# Editing a nanobody against UPF0102 protein Mflv_4140

The target, UPF0102 protein Mflv_4140 from Actinomycetes: MTRTDTRAGVGALGEQLAVDYLQGLGLRVLARNWRCRYGELDVVVADDAVQAVVFVEVKTRTTDRFGGVAEAVTPVKVRRLRRLAGLWLSEQDARWESVRLDVVTVRIGQGRSPELTHIEGVG

The starting nanobody: DVQLQASGGGSVQAGGSLRLSCVASQNLSSNVQMGWYRQVPGSQRERVALIRGNYTSYAGSVEGRFTISRDNAKNSIYLQMNNLKPEDSAVYYCRAESGEDYWGQGTQVTVSS

Here is the predicted structure of the unmutated complex.
């Protein structure tokens, strides 16, 4: 085990923090790290109160320089996420009143508590 | 009973800025979720921004333009609204989720094109 965080290890920690946060909001996790031939979805959750399914892209950073939604999820990435969301939905028996794409960014810094920003409804 | 007093609304040209303030009548833990909602007549209230501890959330429509913050010493939350657009015009309400829902009286924001 190294004394420096690897990118894979930091990403896994950030994803877990995002999941903990989403569950703390009362959202129910439906899938994590779902893959198909076109790519992957980081986290899929249900908001049962409003019958919404939410596809959450998780971005983890170790610095303060990560910008807003435009830098985290480009128009190209949003189109890809919508395609992946559609494919995931086609495999489900359940139906939802609405579909939403969200971004969660997590900043993990030495000597500081993690900070999390959640953007609801990108693209 | 928690009372919330919202202020800072007004009229501004598109591209302008405003800062909303919401003062709570008593100390609220940083773990109490607080936030800003907005409403246009005839529509449901829309969630704009939330804050709880080190966690914040924003509607995608305001991301990069609005920033929520909290000053626990002043029992206050703020919403810095930059690059305002006509579609941001609404009554803005603050909310605290402290066992029950507490709402402020609202402050009008009007953005002219």
């Amino acid at each position: 085990m190294t004394r420096t965080d690897t990118r894979a290890g930091v990403g896994a920690l950030g994803e877990q923090l995002a999941v903990d946060y989403l569950q703390g909001l009362g959202l129910r996790v439906l899938a994590r790290n779902w893959r198909c031939r076109y790519g992957e979805l980081d986290v899929v959750v249900a908001d049962d109160a409003v019958q919404a399914v939410v596809f959450v892209e998780v971005k983890t950073r170790t610095t303060d320089r990560f910008g807003g939604v435009a830098e985290a999820v480009t128009p190209v990435k949003v189109r890809r996420l919508r395609r992946l969301a559609g494919l995931w939905l086609s495999e489900q028996d359940a139906r939802w009143e609405s579909v939403r794409l969200d971004v969660v960014t997590v900043r993990i810094g030495q000597g500081r508590s993690p900070e999390l920003t959640h953007i609801e409804g990108v693209g | 009973d928690v009372q919330l007093q919202a202020s800072g609304g007004g009229s501004v040209q598109a591209g302008g800025s405003l800062r909303l303030s919401c003062v709570a009548s008593q100390n609220l833990s940083s773990n109490v979720q607080m936030g800003w909602y907005r409403q246009v007549p005839g529509s449901q209230r829309e969630r704009v921004a939330l804050i709880r501890g080190n966690y914040t959330s924003y509607a995608g429509s305001v991301e990069g333009r609005f920033t929520i913050s909290r000053d626990n010493a002043k029992n206050s939350i703020y919403l810095q609204m930059n690059n305002l657009k006509p579609e941001d015009s609404a009554v803005y309400y603050c909310r605290a989720e402290s066992g029950e829902d507490y709402w402020g009286q609202g402050t009008q924001v009007t953005v002219s094109s």

The site centers on the target's strand from Glu115 to Glu120, with helix residues Tyr21 and Val69 nearby. The binder's CDR2 runs alongside that strand, forming backbone hydrogen bonds to target Leu116, His118 and Glu120. From the binder's framework, Arg47 makes a salt bridge with Glu120, Gly60 bonds to that residue's backbone, and Glu63 rests against Val69 and Ile119.

Residues are numbered sequentially along each chain, without an antibody numbering scheme. All structures and binding effects here are computed, not measured. Each variant is built on the current lead, initially the starting nanobody, and compared with it.

## Q33L+N54G+D101I

The binder's Gln33, in CDR1, grazes target Leu25. Asn54, in CDR2, lies against Glu115 and shares a backbone hydrogen bond with Leu116, while Asp101, in CDR3, has no consistent contact. With all three replaced, predicted binding drops sharply.

No reliable pose emerges. Glycine may loosen the end of the paired strand, but the three effects cannot be separated.

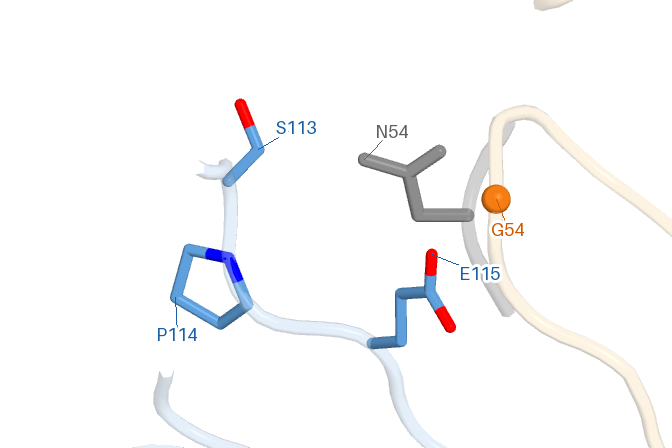
N54G overlaid on the lead's pose near target Ser113, Pro114 and Glu115, with the old side chain gray, the new one orange and target residues blue. These views use one predicted model apiece and draw its polar contacts as dashes; only those that persist from model to model count as bonds in the text.

## Y58F

Binder Tyr58 sits against target Thr117 and Ile119, and its backbone bonds to His118 and Glu120. With phenylalanine here, modelled binding deteriorates badly.

The complex has no dependable pose. Only a hydroxyl is removed, which suggests that this group matters, although the contacts reveal no partner for it.

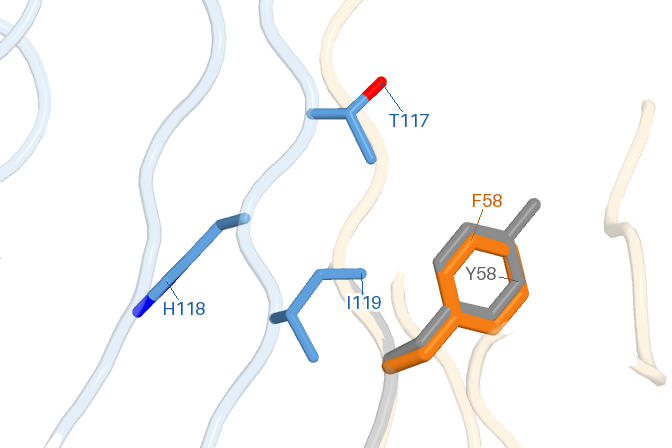
Y58F overlaid on the lead's pose beside target Thr117, His118 and Ile119.

## Q33E+N54G+S98P

These edits replace the binder's Gln33 near target Leu25, Asn54 beside Glu115, and Ser98, a CDR3 residue with no stable contact. Should they be adopted, the target is expected to be held far more weakly.

The binder's placement is uncertain. Both variants carrying N54G fare poorly, but the added charge or the rigid proline could also be responsible.

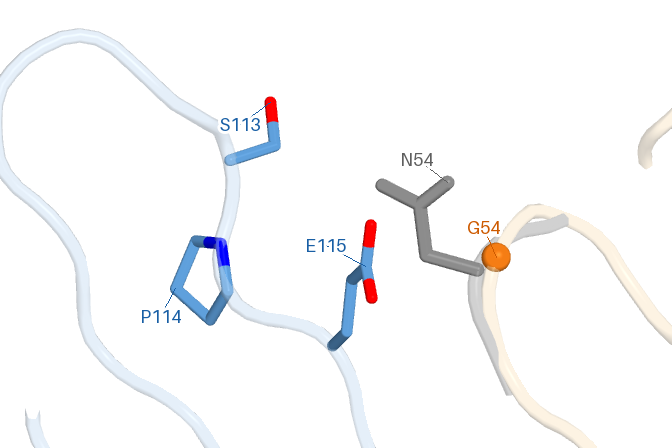
N54G superimposed on the lead's pose near target Ser113, Pro114 and Glu115.

## R52Y+Y55F+Y58I

In CDR2, Arg52 brushes target Tyr21, Tyr55 leans on Tyr21 and Leu116, and Tyr58 covers Thr117 and Ile119. Changing them together is predicted to strongly disfavor complex formation.

No convincing pose results. Both original tyrosines are altered at once, so no single edit can be blamed.

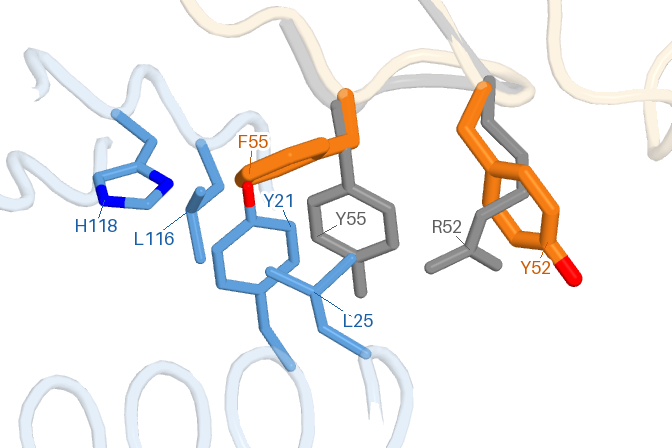
Y55F and R52Y overlaid on the lead's pose near target Tyr21, Leu25, Leu116 and His118.

## Y58H

Histidine puts a smaller, polar ring where binder Tyr58 meets target Thr117 and Ile119. The model suggests that this leaves affinity lower than before.

The pose is unresolved, though the setback is milder than with phenylalanine. Perhaps a polar ring recovers part of what tyrosine offers.

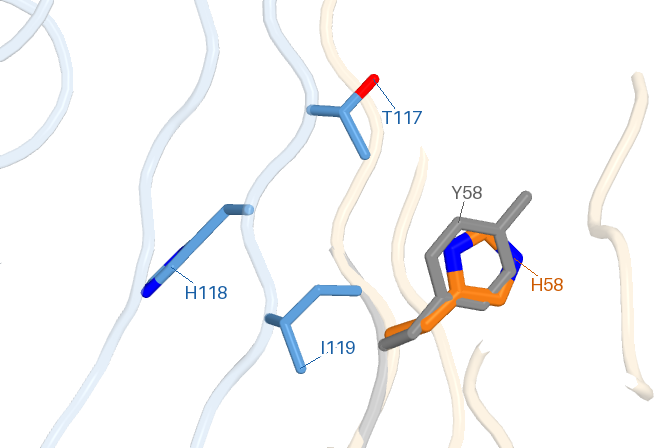
Y58H beside target Thr117, His118 and Ile119.

## N54F

Binder Asn54, which touches target Glu115 and bonds to the Leu116 backbone, becomes a large nonpolar residue. The edit makes the nanobody bind better in the prediction, and this variant becomes the current lead.

Phe54 keeps both interactions and also reaches target Ser113 and Pro114. Proline's ring is a good partner for a hydrophobic side chain, so covering it plausibly explains the gain.

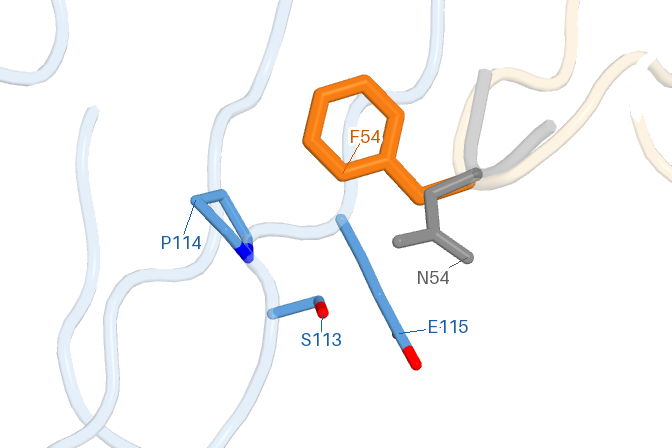
N54F beside target Ser113, Pro114 and Glu115.

## F54I

Isoleucine replaces the binder ring that spans target Ser113, Pro114 and Glu115. Computed binding rises, and the lead now carries Ile54.

Its side chain touches only Pro114, and the backbone bond to Leu116 remains. Elsewhere, binder Glu63 gains a hydrogen bond to the backbone of target Ala70. Isoleucine's liking for strand conformations may help seat the binder, so fit seems to count for more than breadth of contact.

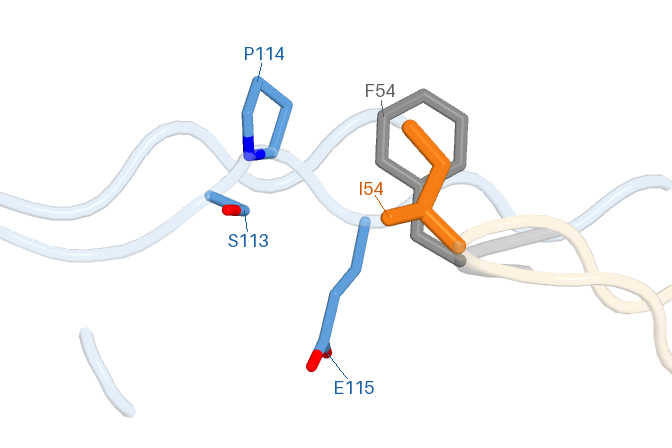
F54I beside target Ser113, Pro114 and Glu115.

## S57Y

The binder's small Ser57 rests against target His118. With tyrosine in its place, predicted binding holds about steady, and the lead keeps serine.

Tyr57 contacts both His118 and Glu120 and hydrogen-bonds to the latter. The cost of taking water away from these polar groups may offset the new interactions.

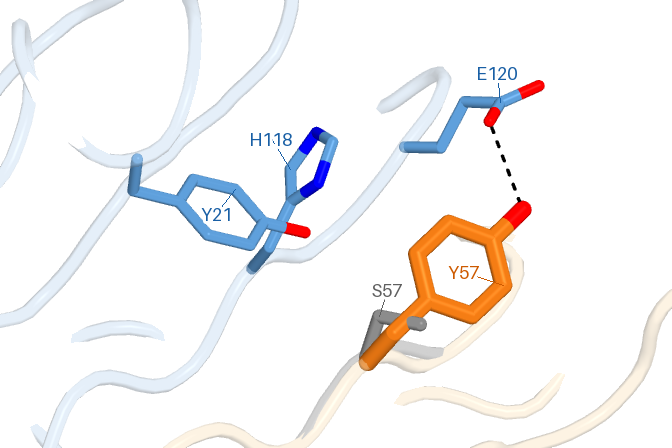
S57Y among target Tyr21, His118 and Glu120.

## Y55Q

Binder Tyr55 lies against target Tyr21 and Leu116. Should glutamine take over, the modelled hold on the target becomes much weaker.

No trustworthy pose is found. A flexible amide is probably a poor substitute for a broad ring on this aromatic and aliphatic patch.

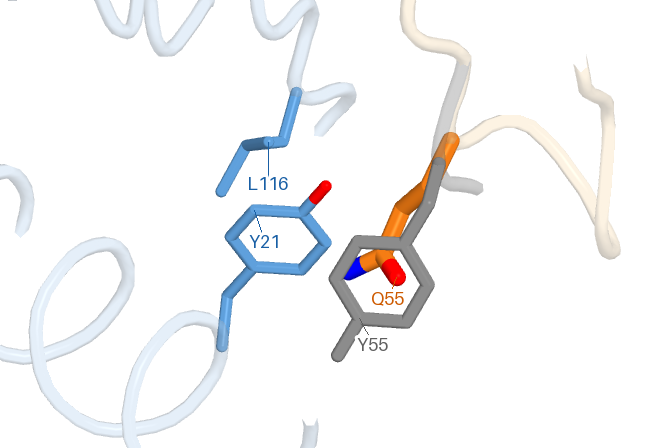
Y55Q overlaid on the lead's pose beside target Tyr21 and Leu116.

## I54T+Y55G+Y58N

These edits replace binder Ile54 on target Pro114, Tyr55 on Tyr21 and Leu116, and Tyr58 on Thr117 and Ile119. The combination likely disfavors complex formation by a wide margin.

The binder finds no clear position. Much of CDR2's nonpolar surface disappears at once, a plausible cause that cannot be divided among the edits.

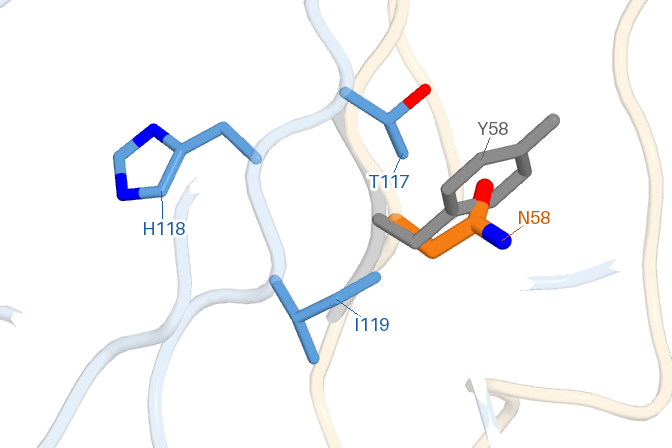
Y58N superimposed on the lead's pose beside target Thr117, His118 and Ile119.

## S57A

Alanine removes the hydroxyl from binder Ser57, next to target His118. The model suggests that affinity ends up far lower.

Ala57 still touches His118, so the contacts do not explain the loss. Serine and tyrosine both carry a hydroxyl, hinting that a polar group is useful here.

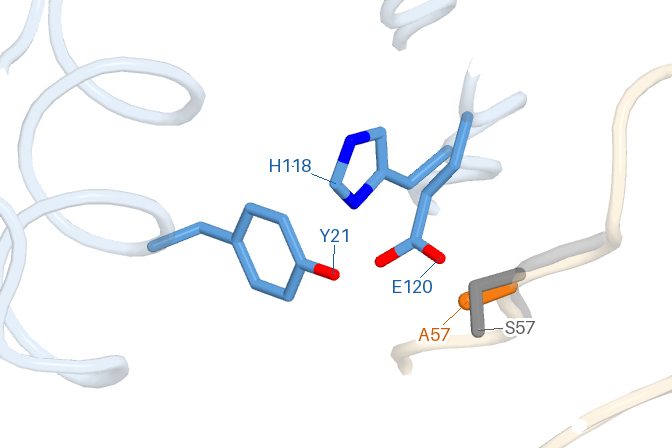
S57A among target Tyr21, His118 and Glu120.

## Y58I

This time isoleucine alone replaces binder Tyr58, the partner of target Thr117 and Ile119. It makes the nanobody a much worse binder in the prediction.

Ile58 retains the backbone bonds and the Ile119 contact but misses Thr117, and binder Ser57 loses touch with His118. A shorter side chain apparently cannot cover the same stretch of strand.

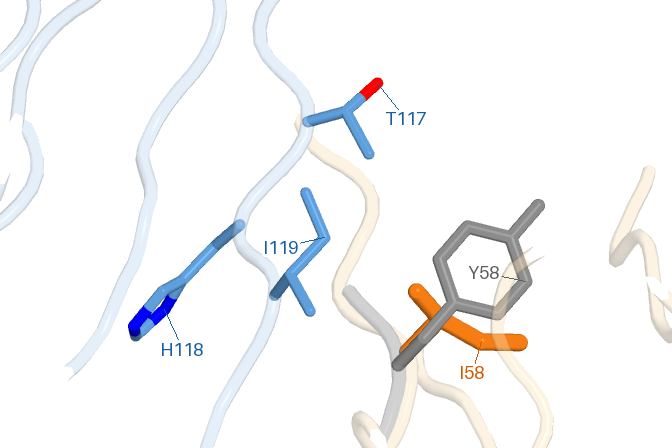
Y58I beside target Thr117, His118 and Ile119.

## I54V

Valine trims one carbon from binder Ile54, which sits on target Pro114. Computed binding falls steeply.

The backbone bond to Leu116 survives, but the Pro114 contact is gone. Valine also favors strands, so that preference seems insufficient without the reach that isoleucine and phenylalanine share.

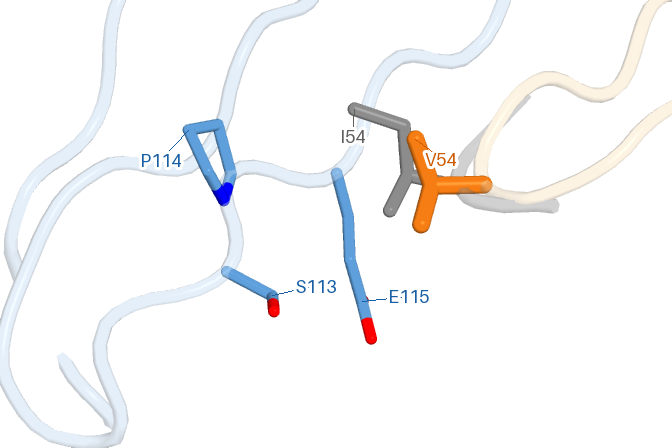
I54V beside target Ser113, Pro114 and Glu115.

## Y58V

A small branched residue replaces binder Tyr58 over target Thr117 and Ile119. Predicted binding deteriorates greatly against the current lead.

There is no reliable pose. Taken with the other replacements here, this suggests a need for both tyrosine's size and its polar tip.

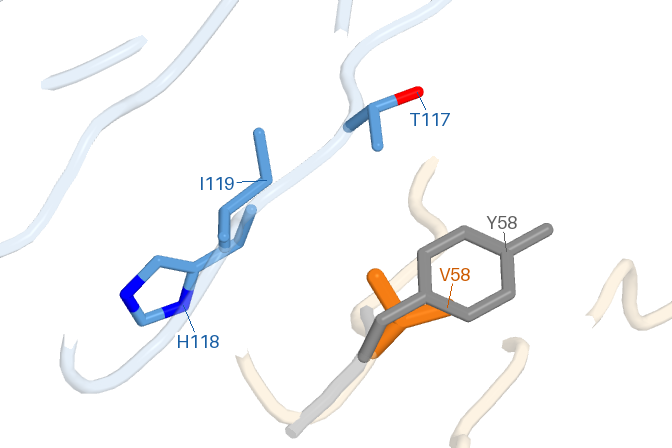
Y58V beside target Thr117, His118 and Ile119.

## T56R+S57Y+A59H

Binder Thr56 hydrogen-bonds to target Thr117 and pairs with the backbone of Leu116 and His118. Ser57 touches His118, and Ala59 only skims Glu120. With these edits adopted, the target is expected to be held more tightly, and the variant becomes the current lead.

Arg56 keeps the backbone pairing, trades the Thr117 hydrogen bond for packing against Thr117 and Glu115, and forms a salt bridge with Glu115. Tyr57 again contacts His118 and bonds to Glu120, while His59 stays peripheral. Since S57Y alone made little predicted difference, the new charge pair is an attractive explanation, but no variant isolates it.

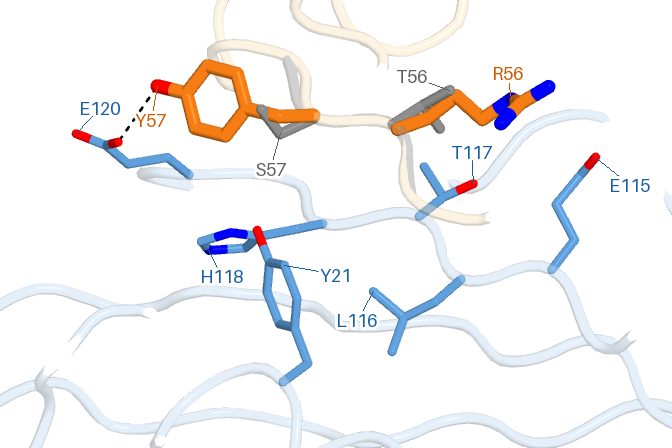
T56R and S57Y among target Tyr21, Glu115, Leu116, Thr117, His118 and Glu120.

## Y55Q

On the updated lead, glutamine again replaces binder Tyr55, which contacts target Tyr21 and Leu116. The edit likely disfavors complex formation, though less severely than before.

Gln55 touches Tyr21 but not Leu116, and binder Arg56 loses its packing and salt bridge with Glu115. The tyrosine may therefore help position its neighbor as well as cover the patch.

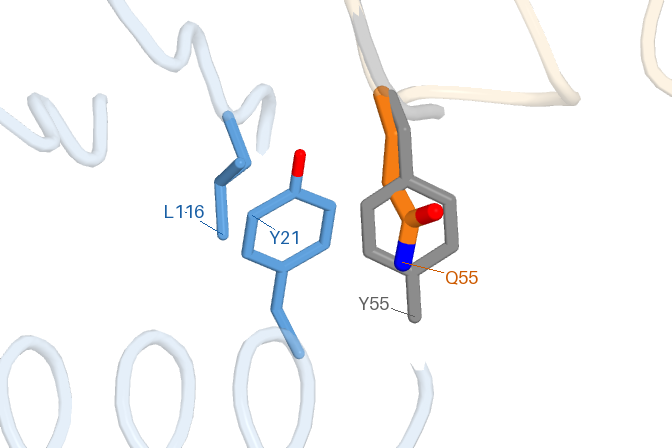
Y55Q beside target Tyr21 and Leu116.

## Y55P

Proline takes the place of binder Tyr55 on target Tyr21 and Leu116. The model suggests that this leaves affinity far below the lead's.

No credible pose remains. Proline removes the aromatic surface and constrains the backbone, probably disturbing the strand pairing on either side.

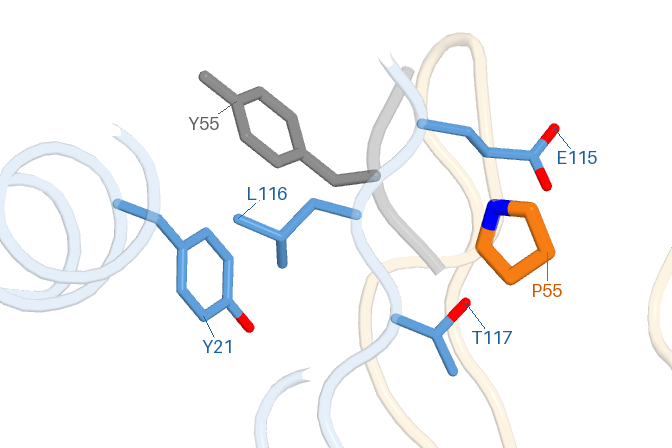
Y55P overlaid on the lead's pose near target Tyr21, Glu115, Leu116 and Thr117.

## The final design and what the target wants

The best design overall carries N54I+T56R+S57Y+A59H: DVQLQASGGGSVQAGGSLRLSCVASQNLSSNVQMGWYRQVPGSQRERVALIRGIYRYYHGSVEGRFTISRDNAKNSIYLQMNNLKPEDSAVYYCRAESGEDYWGQGTQVTVSS

It is predicted to bind far better than the starting nanobody, with a confidently modelled interface.

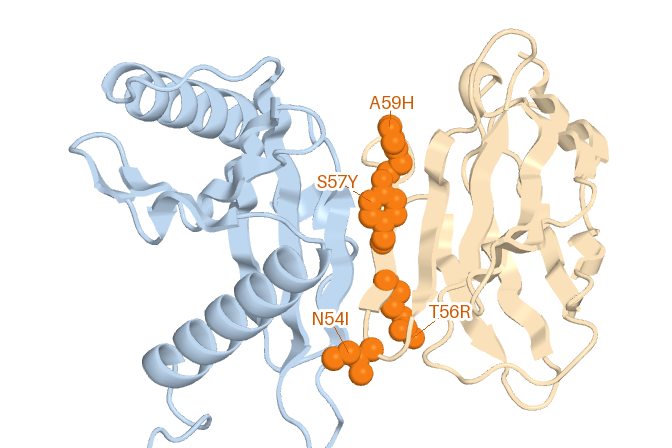
The whole final complex, with the target pale blue, the binder pale orange and the side chains that differ from the start as orange spheres.

The predictions favor a binder whose residues 54, 56, 58 and 60 pair with the target's backbone from Leu116 to Glu120. Position 54 does best with a nonpolar side chain that reaches target Pro114, with isoleucine ahead of phenylalanine. Tyrosine is preferred at 55, against Tyr21 and Leu116, and at 58, across Thr117 and Ile119.

Arginine at 56 complements target Glu115, though its support comes only from a combined variant, as does that for histidine at 59. Position 57 accepts serine or tyrosine. In the framework, Arg47 pairs with target Glu120 and Glu63 contacts Val69, Ala70 and Ile119, but neither was varied.

The predictions argue against shortening position 54 to valine, putting alanine at 57, placing glutamine or proline at 55, or replacing Tyr58, even with phenylalanine.